# Designing a minibinder against a Leptospirillum thioredoxin family protein

This site mixes exposed hydrophobic side chains with charged groups and open loop backbone. A binder has to cover the greasy parts while compensating any polar groups it takes out of water. The target is a putative thioredoxin family protein from Leptospirillum ferrooxidans, possibly one domain of it, and the binder is a 77-residue minibinder.

Target sequence: MCVVPVKASTEGKLAPDISLHDMNGKIWTLSSLRGKWVLLNFWATWCGPCIKEMPDLEHFSQTPTAKRMVILAVSESLASHKKIVDFLGKYHITYTVLNDSFGEVADSYHVRGLPSSALISPDGHLVWFLEGAIPFSSPDFQKTYLPKAFFSGASR

Starting design: LRKEDLPPDVSDGRASQEVRNDDYVFNFFYYREGGRRMLKVRQWGPSPMVQLIYEVPPEVDWREVAVRVYNEMRRRR

This is the structural model for those sequences.
Amino acid sequence: MCVVPVKASTEGKLAPDISLHDMNGKIWTLSSLRGKWVLLNFWATWCGPCIKEMPDLEHFSQTPTAKRMVILAVSESLASHKKIVDFLGKYHITYTVLNDSFGEVADSYHVRGLPSSALISPDGHLVWFLEGAIPFSSPDFQKTYLPKAFFSGASR
Amino acid sequence: LRKEDLPPDVSDGRASQEVRNDDYVFNFFYYREGGRRMLKVRQWGPSPMVQLIYEVPPEVDWREVAVRVYNEMRRRR
Repeated sequence: MCVVPVKASTEGKLAPDISLHDMNGKIWTLSSLRGKWVLLNFWATWCGPCIKEMPDLEHFSQTPTAKRMVILAVSESLASHKKIVDFLGKYHITYTVLNDSFGEVADSYHVRGLPSSALISPDGHLVWFLEGAIPFSSPDFQKTYLPKAFFSGASR
Repeated sequence: LRKEDLPPDVSDGRASQEVRNDDYVFNFFYYREGGRRMLKVRQWGPSPMVQLIYEVPPEVDWREVAVRVYNEMRRRR
């Protein structure tokens, strides 16, 4: 991973709200997740680099660090529900996937490339937004991209 | 890409379709906004995503506009 020295939390803006169904039909609303750290991952079934990072994100999702946050993988695929579910099963994905079937969340977050990721604080503010694959399981990821507040508050 | 490859203009006023061509993926979103008929076209690819938004005239099938936009965006290098 190439770390650019910019943009850990330069804006601090209230993150655009999200209200999307997961693959089981449950509605996830970002504004209902106050008090929790949220990691967003924007991906698509046709995105090669996204697919390449999926095993790493799945592995991270099983770690103690990931238990202290909510991971929401936002699909920008316009494939049918069945095709997305089959795809996730093929790759043994267990983290929560949301369907942005009309692209509104990608618009709100100004997603210009996939994969992209965002970290949202318990107060609902956008801490950072990054384009490109991230080695989620690397100690460098946790050291570089999870702020001190995550570690001091997240165990509660 | 042909008009018939896209969902018809239906009474719910929304449609979406994904079309792959080489290294590019096109997303078409047909929707209504304030009584206007809108078409959003996204091109995902090796370069940053390009998105264009059009208003579809009242008597025009949105799919005709989508095909024209698709061909226009493909003519670029």

All structures and effects on binding here are computed from a model of the interface, not measured. Residues belong to the binder unless marked as the target's.

## 1. E18V and F29K

With E18V and F29K in place, predicted binding is far weaker than for the starting design. Originally, E18 on strand 1 hydrogen-bonds to target W46 and the backbone of target L78, while F29 on strand 2 rests against target L78, F102 and G103. Valine cannot make those bonds, and lysine brings a charge to a hydrophobic patch. Either could be responsible, but the mutant has no reliable modeled pose to inspect.

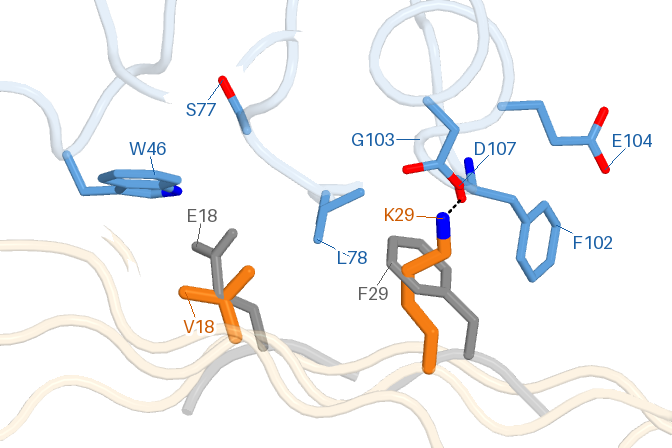
F29K and E18V near target W46, L78, F102 and G103, with old side chains gray, new ones orange and target residues blue. These views use one predicted model apiece and draw its polar contacts as dashes; a bond that most other predictions lack is treated as absent in the text.

## 2. F29L and K40E

Relative to the starting design, F29L with K40E is predicted to strongly disfavor complex formation. The model cannot place this mutant with confidence. K40 on strand 3 originally forms a salt bridge with target D107, which glutamate would probably repel. Leucine keeps position 29 hydrophobic but lacks the broad ring, so it may also contribute.

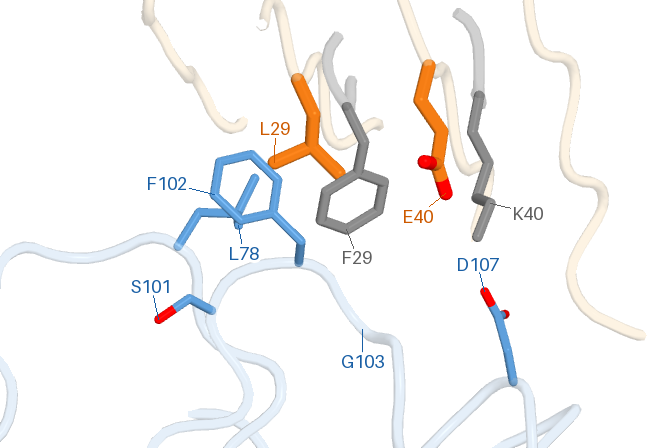
F29L and K40E beside target L78, F102, G103 and D107.

## 3. V25M, N27S and R42Y

The modeled complex suggests that V25M, N27S and R42Y greatly loosen binding versus the starting design. On strand 2, M25 still lies against target W46, but the short S27 hardly reaches target L78. On strand 3, Y42 keeps arginine's hydrogen bond to the target G103 backbone but loses its salt bridges to target E76 and D107.

Elsewhere, Q51 loses its hydrogen bond to target D107, and E18 gains one to the target A79 backbone. Lost positive charge beside an acidic patch and thinner packing are both plausible causes.

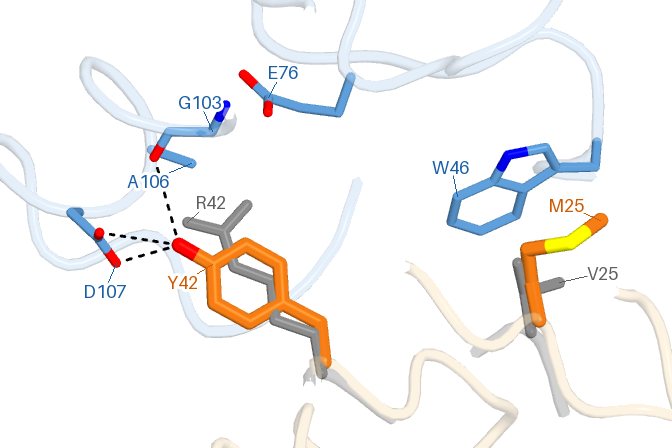
R42Y and V25M with target W46, E76, G103 and D107.

## 4. E18Q and K40Y

With E18Q and K40Y in place, binding is expected to be far weaker than for the starting design. No dependable pose emerges. Glutamine preserves the shape of E18 but alters its charge and hydrogen bonding, while tyrosine cannot form the salt bridge of K40 with target D107. Their effects cannot be separated, and the starting design remains the best so far.

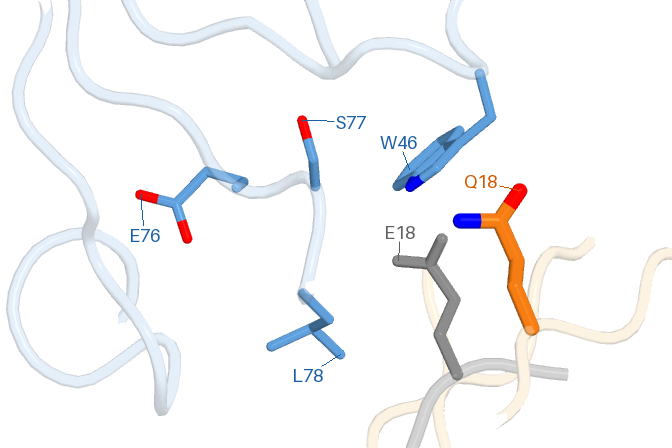
E18Q among target W46, E76, S77 and L78.

## 5. Q17H and V69A

Relative to the starting design, Q17H with V69A seems to favor complex formation in the model. Position 17 on strand 1 only grazes target L78 before and after, and position 69 in the helix makes no lasting target contact. W44 gains contact with target E76, but the substituted residues' own contacts do not explain the improvement. Both substitutions are carried forward.

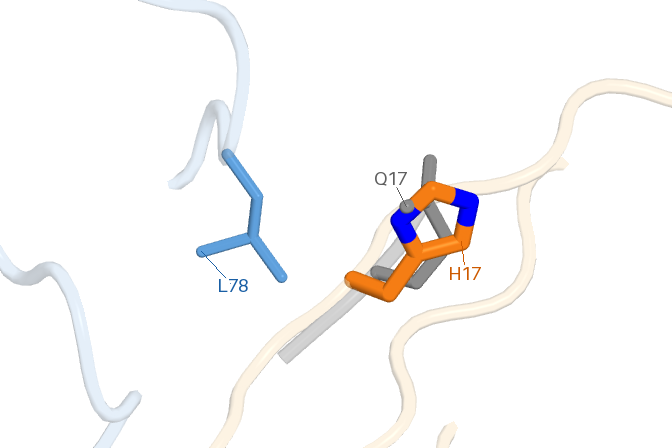
Q17H next to target L78.

## 6. N27Q and R42K

The modeled complex suggests that N27Q and R42K tighten binding versus the best design so far. Q27 stays against target L78 and, being a methylene longer, reaches the target E76 backbone with a hydrogen bond. K42 retains the bond to the target G103 backbone and the salt bridge with target D107, giving up the bridge to target E76.

W44 also loses contact with target E76, and Q51 its hydrogen bond to target D107. The new backbone bond may outweigh these losses, though neither substitution is tested alone. Both are kept.

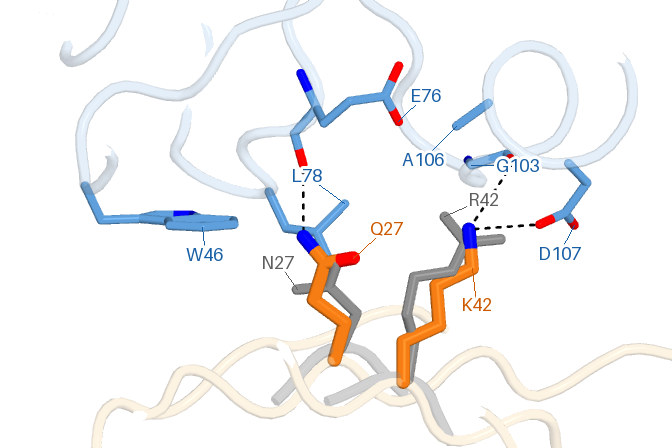
R42K and N27Q with target E76, L78, G103 and D107.

## 7. S16I and E59D

With S16I and E59D in place, predicted binding is about the same as for the best design so far. Isoleucine on strand 1 touches target L78 and F102, as serine already does, and loop position 59 has no steady partner on the target. E18 picks up contact with target W46, without evident benefit. Neither substitution is kept.

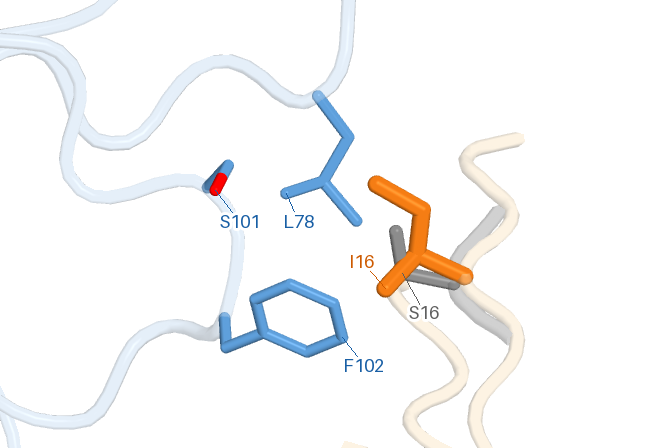
S16I beside target L78, S101 and F102.

## 8. S16I and R20E

Relative to the best design so far, S16I with R20E seems to leave modeled complex formation essentially unaffected. I16 and E18 behave as in mutant 7. Position 20 on strand 1 only brushes target W46 with either charge, which may explain why the reversal is tolerated. The mutant is set aside.

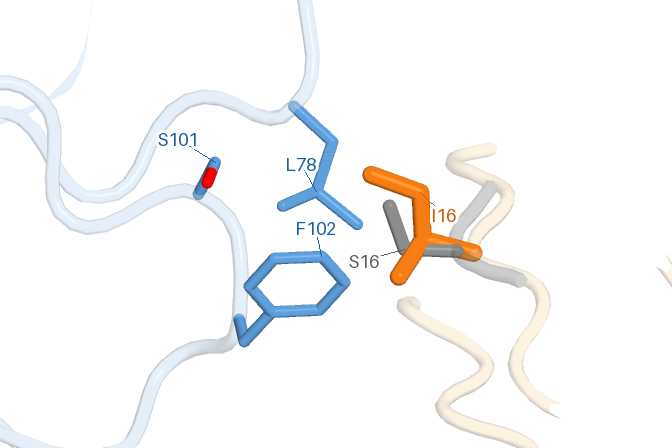
S16I with target L78, S101 and F102 around it.

## 9. Q51E and R68A

The modeled complex suggests that Q51E and R68A do not appreciably change binding versus the best design so far. Q51 on strand 4 is by now only marginally in contact with target D107. Glutamate puts a like charge near that aspartate, and K42 loses its hydrogen bond to target G103. Both changes look unfavorable, so the contacts do not explain the neutral result. Helix position 68 makes no lasting target contact, and neither substitution is kept.

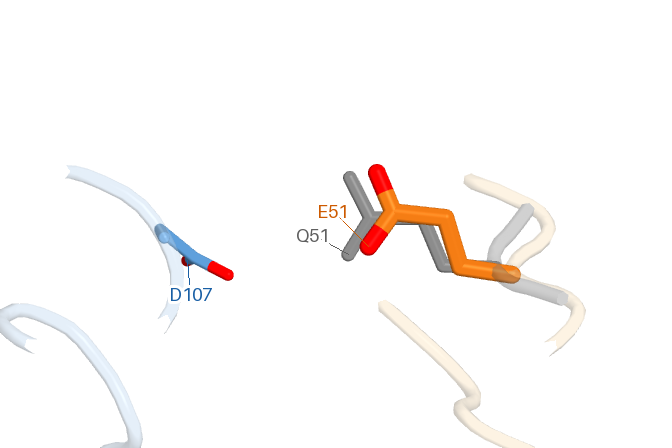
Q51E near target D107.

## 10. H17N, E18R and V25L

With H17N, E18R and V25L in place, computed binding is far weaker than for the best design so far. N17 still skims target L78, and L25 still meets target W46. R18 lies against both and keeps a bond to the target L78 backbone, but loses the hydrogen bond to target W46.

W44 gains contact with target R112, while K42 loses its bond to target G103, a loss tolerated in mutant 9. E18R is the likeliest cause, though not isolated, since arginine's side chain cannot accept a hydrogen bond from an indole NH.

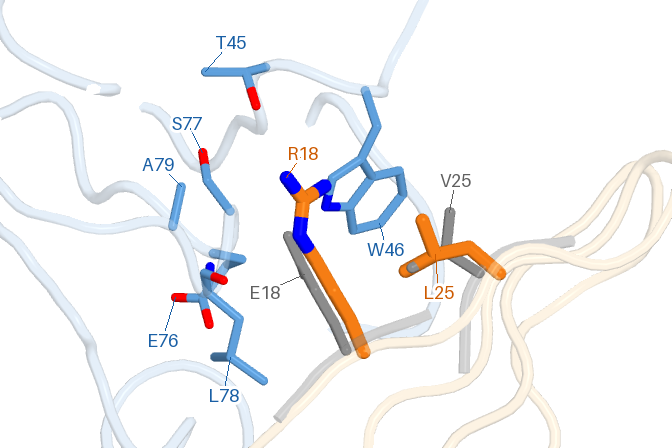
E18R and V25L near target W46, S77, L78 and A79.

## 11. N21D and V60T

Relative to the best design so far, N21D with V60T is predicted to leave complex formation about the same. Neither position 21 on strand 1 nor loop position 60 steadily contacts the target, before or after, which fits the outcome. The substitutions are dropped.

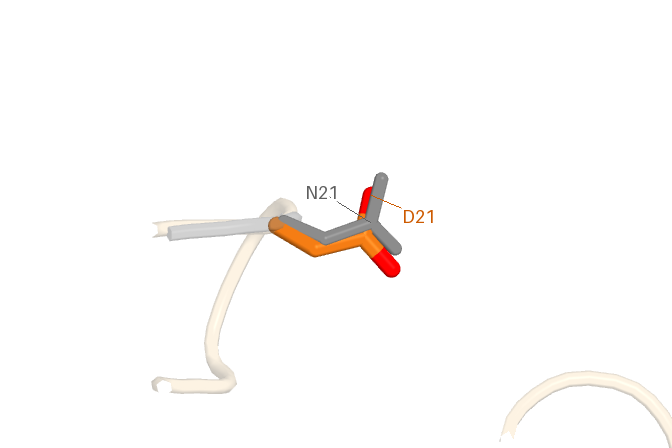
N21D, with no target residue close enough to be drawn.

## 12. E18R and K40R

Modeling suggests that E18R and K40R greatly loosen binding versus the best design so far. The mutant's placement is too uncertain to assign contacts. R40 could in principle still pair with target D107, whereas R18 removes the acceptor for target W46. Together with mutant 10, this points toward E18R without clearing K40R.

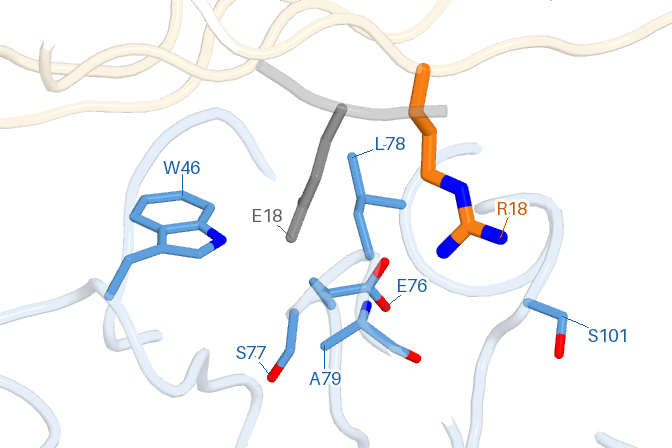
E18R among target W46, E76, S77, L78 and A79.

## 13. S16I, R20E and Q51E

With S16I, R20E and Q51E in place, expected binding is about the same as for the best design so far. Earlier patterns recur: I16 meets target L78 and F102, E20 grazes target W46, E51 sits near target D107, and K42 loses its backbone hydrogen bond. Added contacts of E18 with target W46 and W44 with target R112 bring no net gain, and the mutant is not kept.

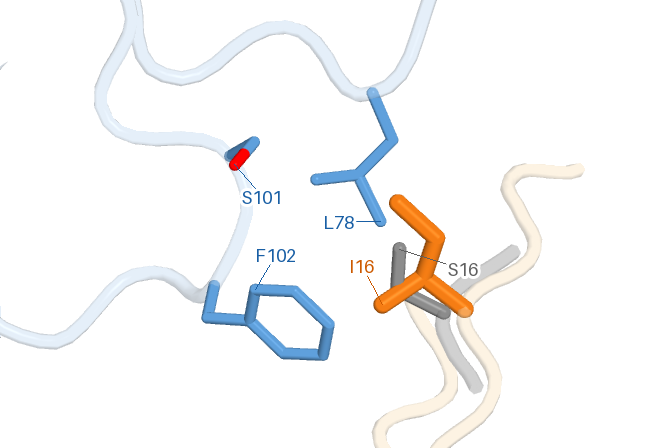
S16I alongside target L78, S101 and F102.

## 14. E18Y and K42Y

Relative to the best design so far, E18Y with K42Y is predicted to strongly disfavor complex formation. The model finds no convincing pose. Bulky neutral rings replace both the carboxylate that bonds to target W46 and L78 and the amine that bonds to target G103 and D107. Lost polar pairing or crowding at either position could account for the result.

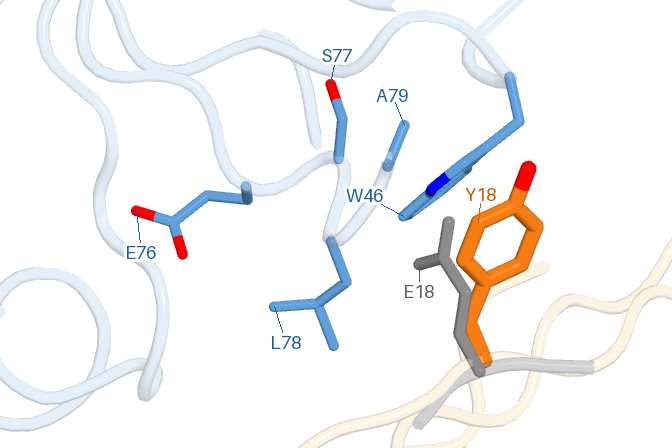
E18Y near target W46, E76, S77, L78 and A79.

## 15. R20E, D22G and L52E

The modeled complex suggests that R20E, D22G and L52E tighten binding versus the best design so far. Position 20 still only brushes target W46, while loop position 22 and position 52 on strand 4 have no steady target contacts. Their contacts therefore do not explain the gain. R20E also appears in neutral mutants 8 and 13, hinting that the other substitutions matter, perhaps through glycine easing a turn. All three are carried forward.

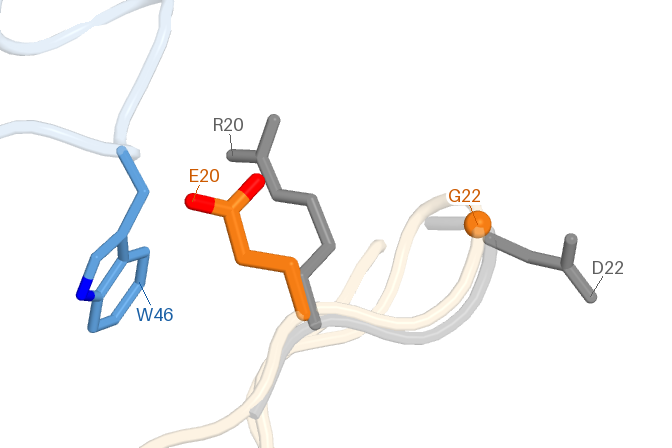
R20E and D22G with target W46.

## 16. R14V and F28Y

With R14V and F28Y in place, predicted binding is weaker than for the best design so far. Loop residue R14 rests on target F102 and forms a salt bridge with target E104, and valine keeps only the nonpolar contact. Position 28 on strand 2 scarcely reaches target L78 with either ring. M49 also loses a hydrogen bond from its backbone to target R112. The lost polar contacts plausibly explain the decline, and neither substitution is kept.

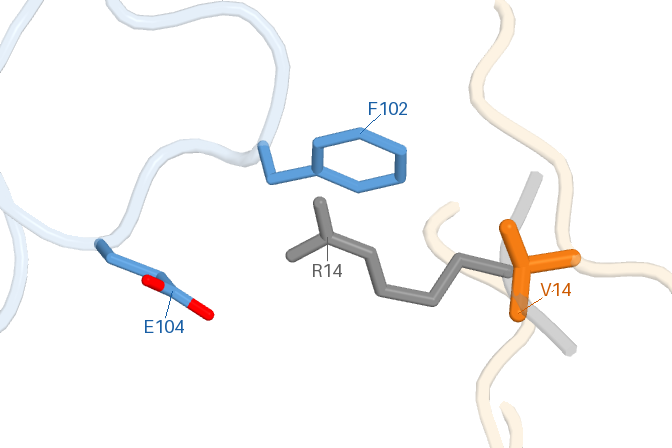
R14V beside target F102 and E104.

## The final design

Mutant 15 is the best overall, with far stronger predicted binding than the start and a confidently modeled interface. It carries Q17H, R20E, D22G, N27Q, R42K, L52E and V69A.

Final sequence: LRKEDLPPDVSDGRASHEVENGDYVFQFFYYREGGRRMLKVKQWGPSPMVQEIYEVPPEVDWREVAVRAYNEMRRRR

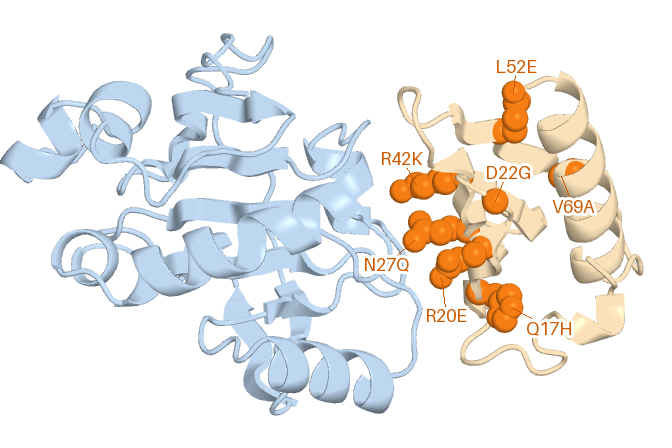
The final complex, with the target pale blue, the binder pale orange and side chains that differ from the start as orange spheres.

## What this target wants from a binder

The predictions favor a sheet that combines hydrophobic cover with well-placed polar groups. Aromatic F29 covers target L78, F102 and G103, while W44 covers target W46, V111, G113 and L114. V25 adds nonpolar contact with target W46, and M49 pairs backbone to backbone with target R112. W44 and M49 are never substituted, so their roles rest on modeled contacts alone.

Among polar positions, the predictions favor glutamate at 18 to accept hydrogen bonds from target W46 and the backbone of target L78 and A79, and glutamine at 27 to reach the target E76 backbone. They also favor positive charges facing the acidic helix: lysines at 40 and 42 for target D107, and arginine at 14 for target E104. Positions 16, 20, 21 and 51 tolerate the alternatives tried.

The changes to avoid are replacing E18, removing the ring at 29, and losing positive charge at 14, 40 or 42. Every mutant with such a change has weaker predicted binding, although each carries other substitutions too, so the individual contributions remain inferences.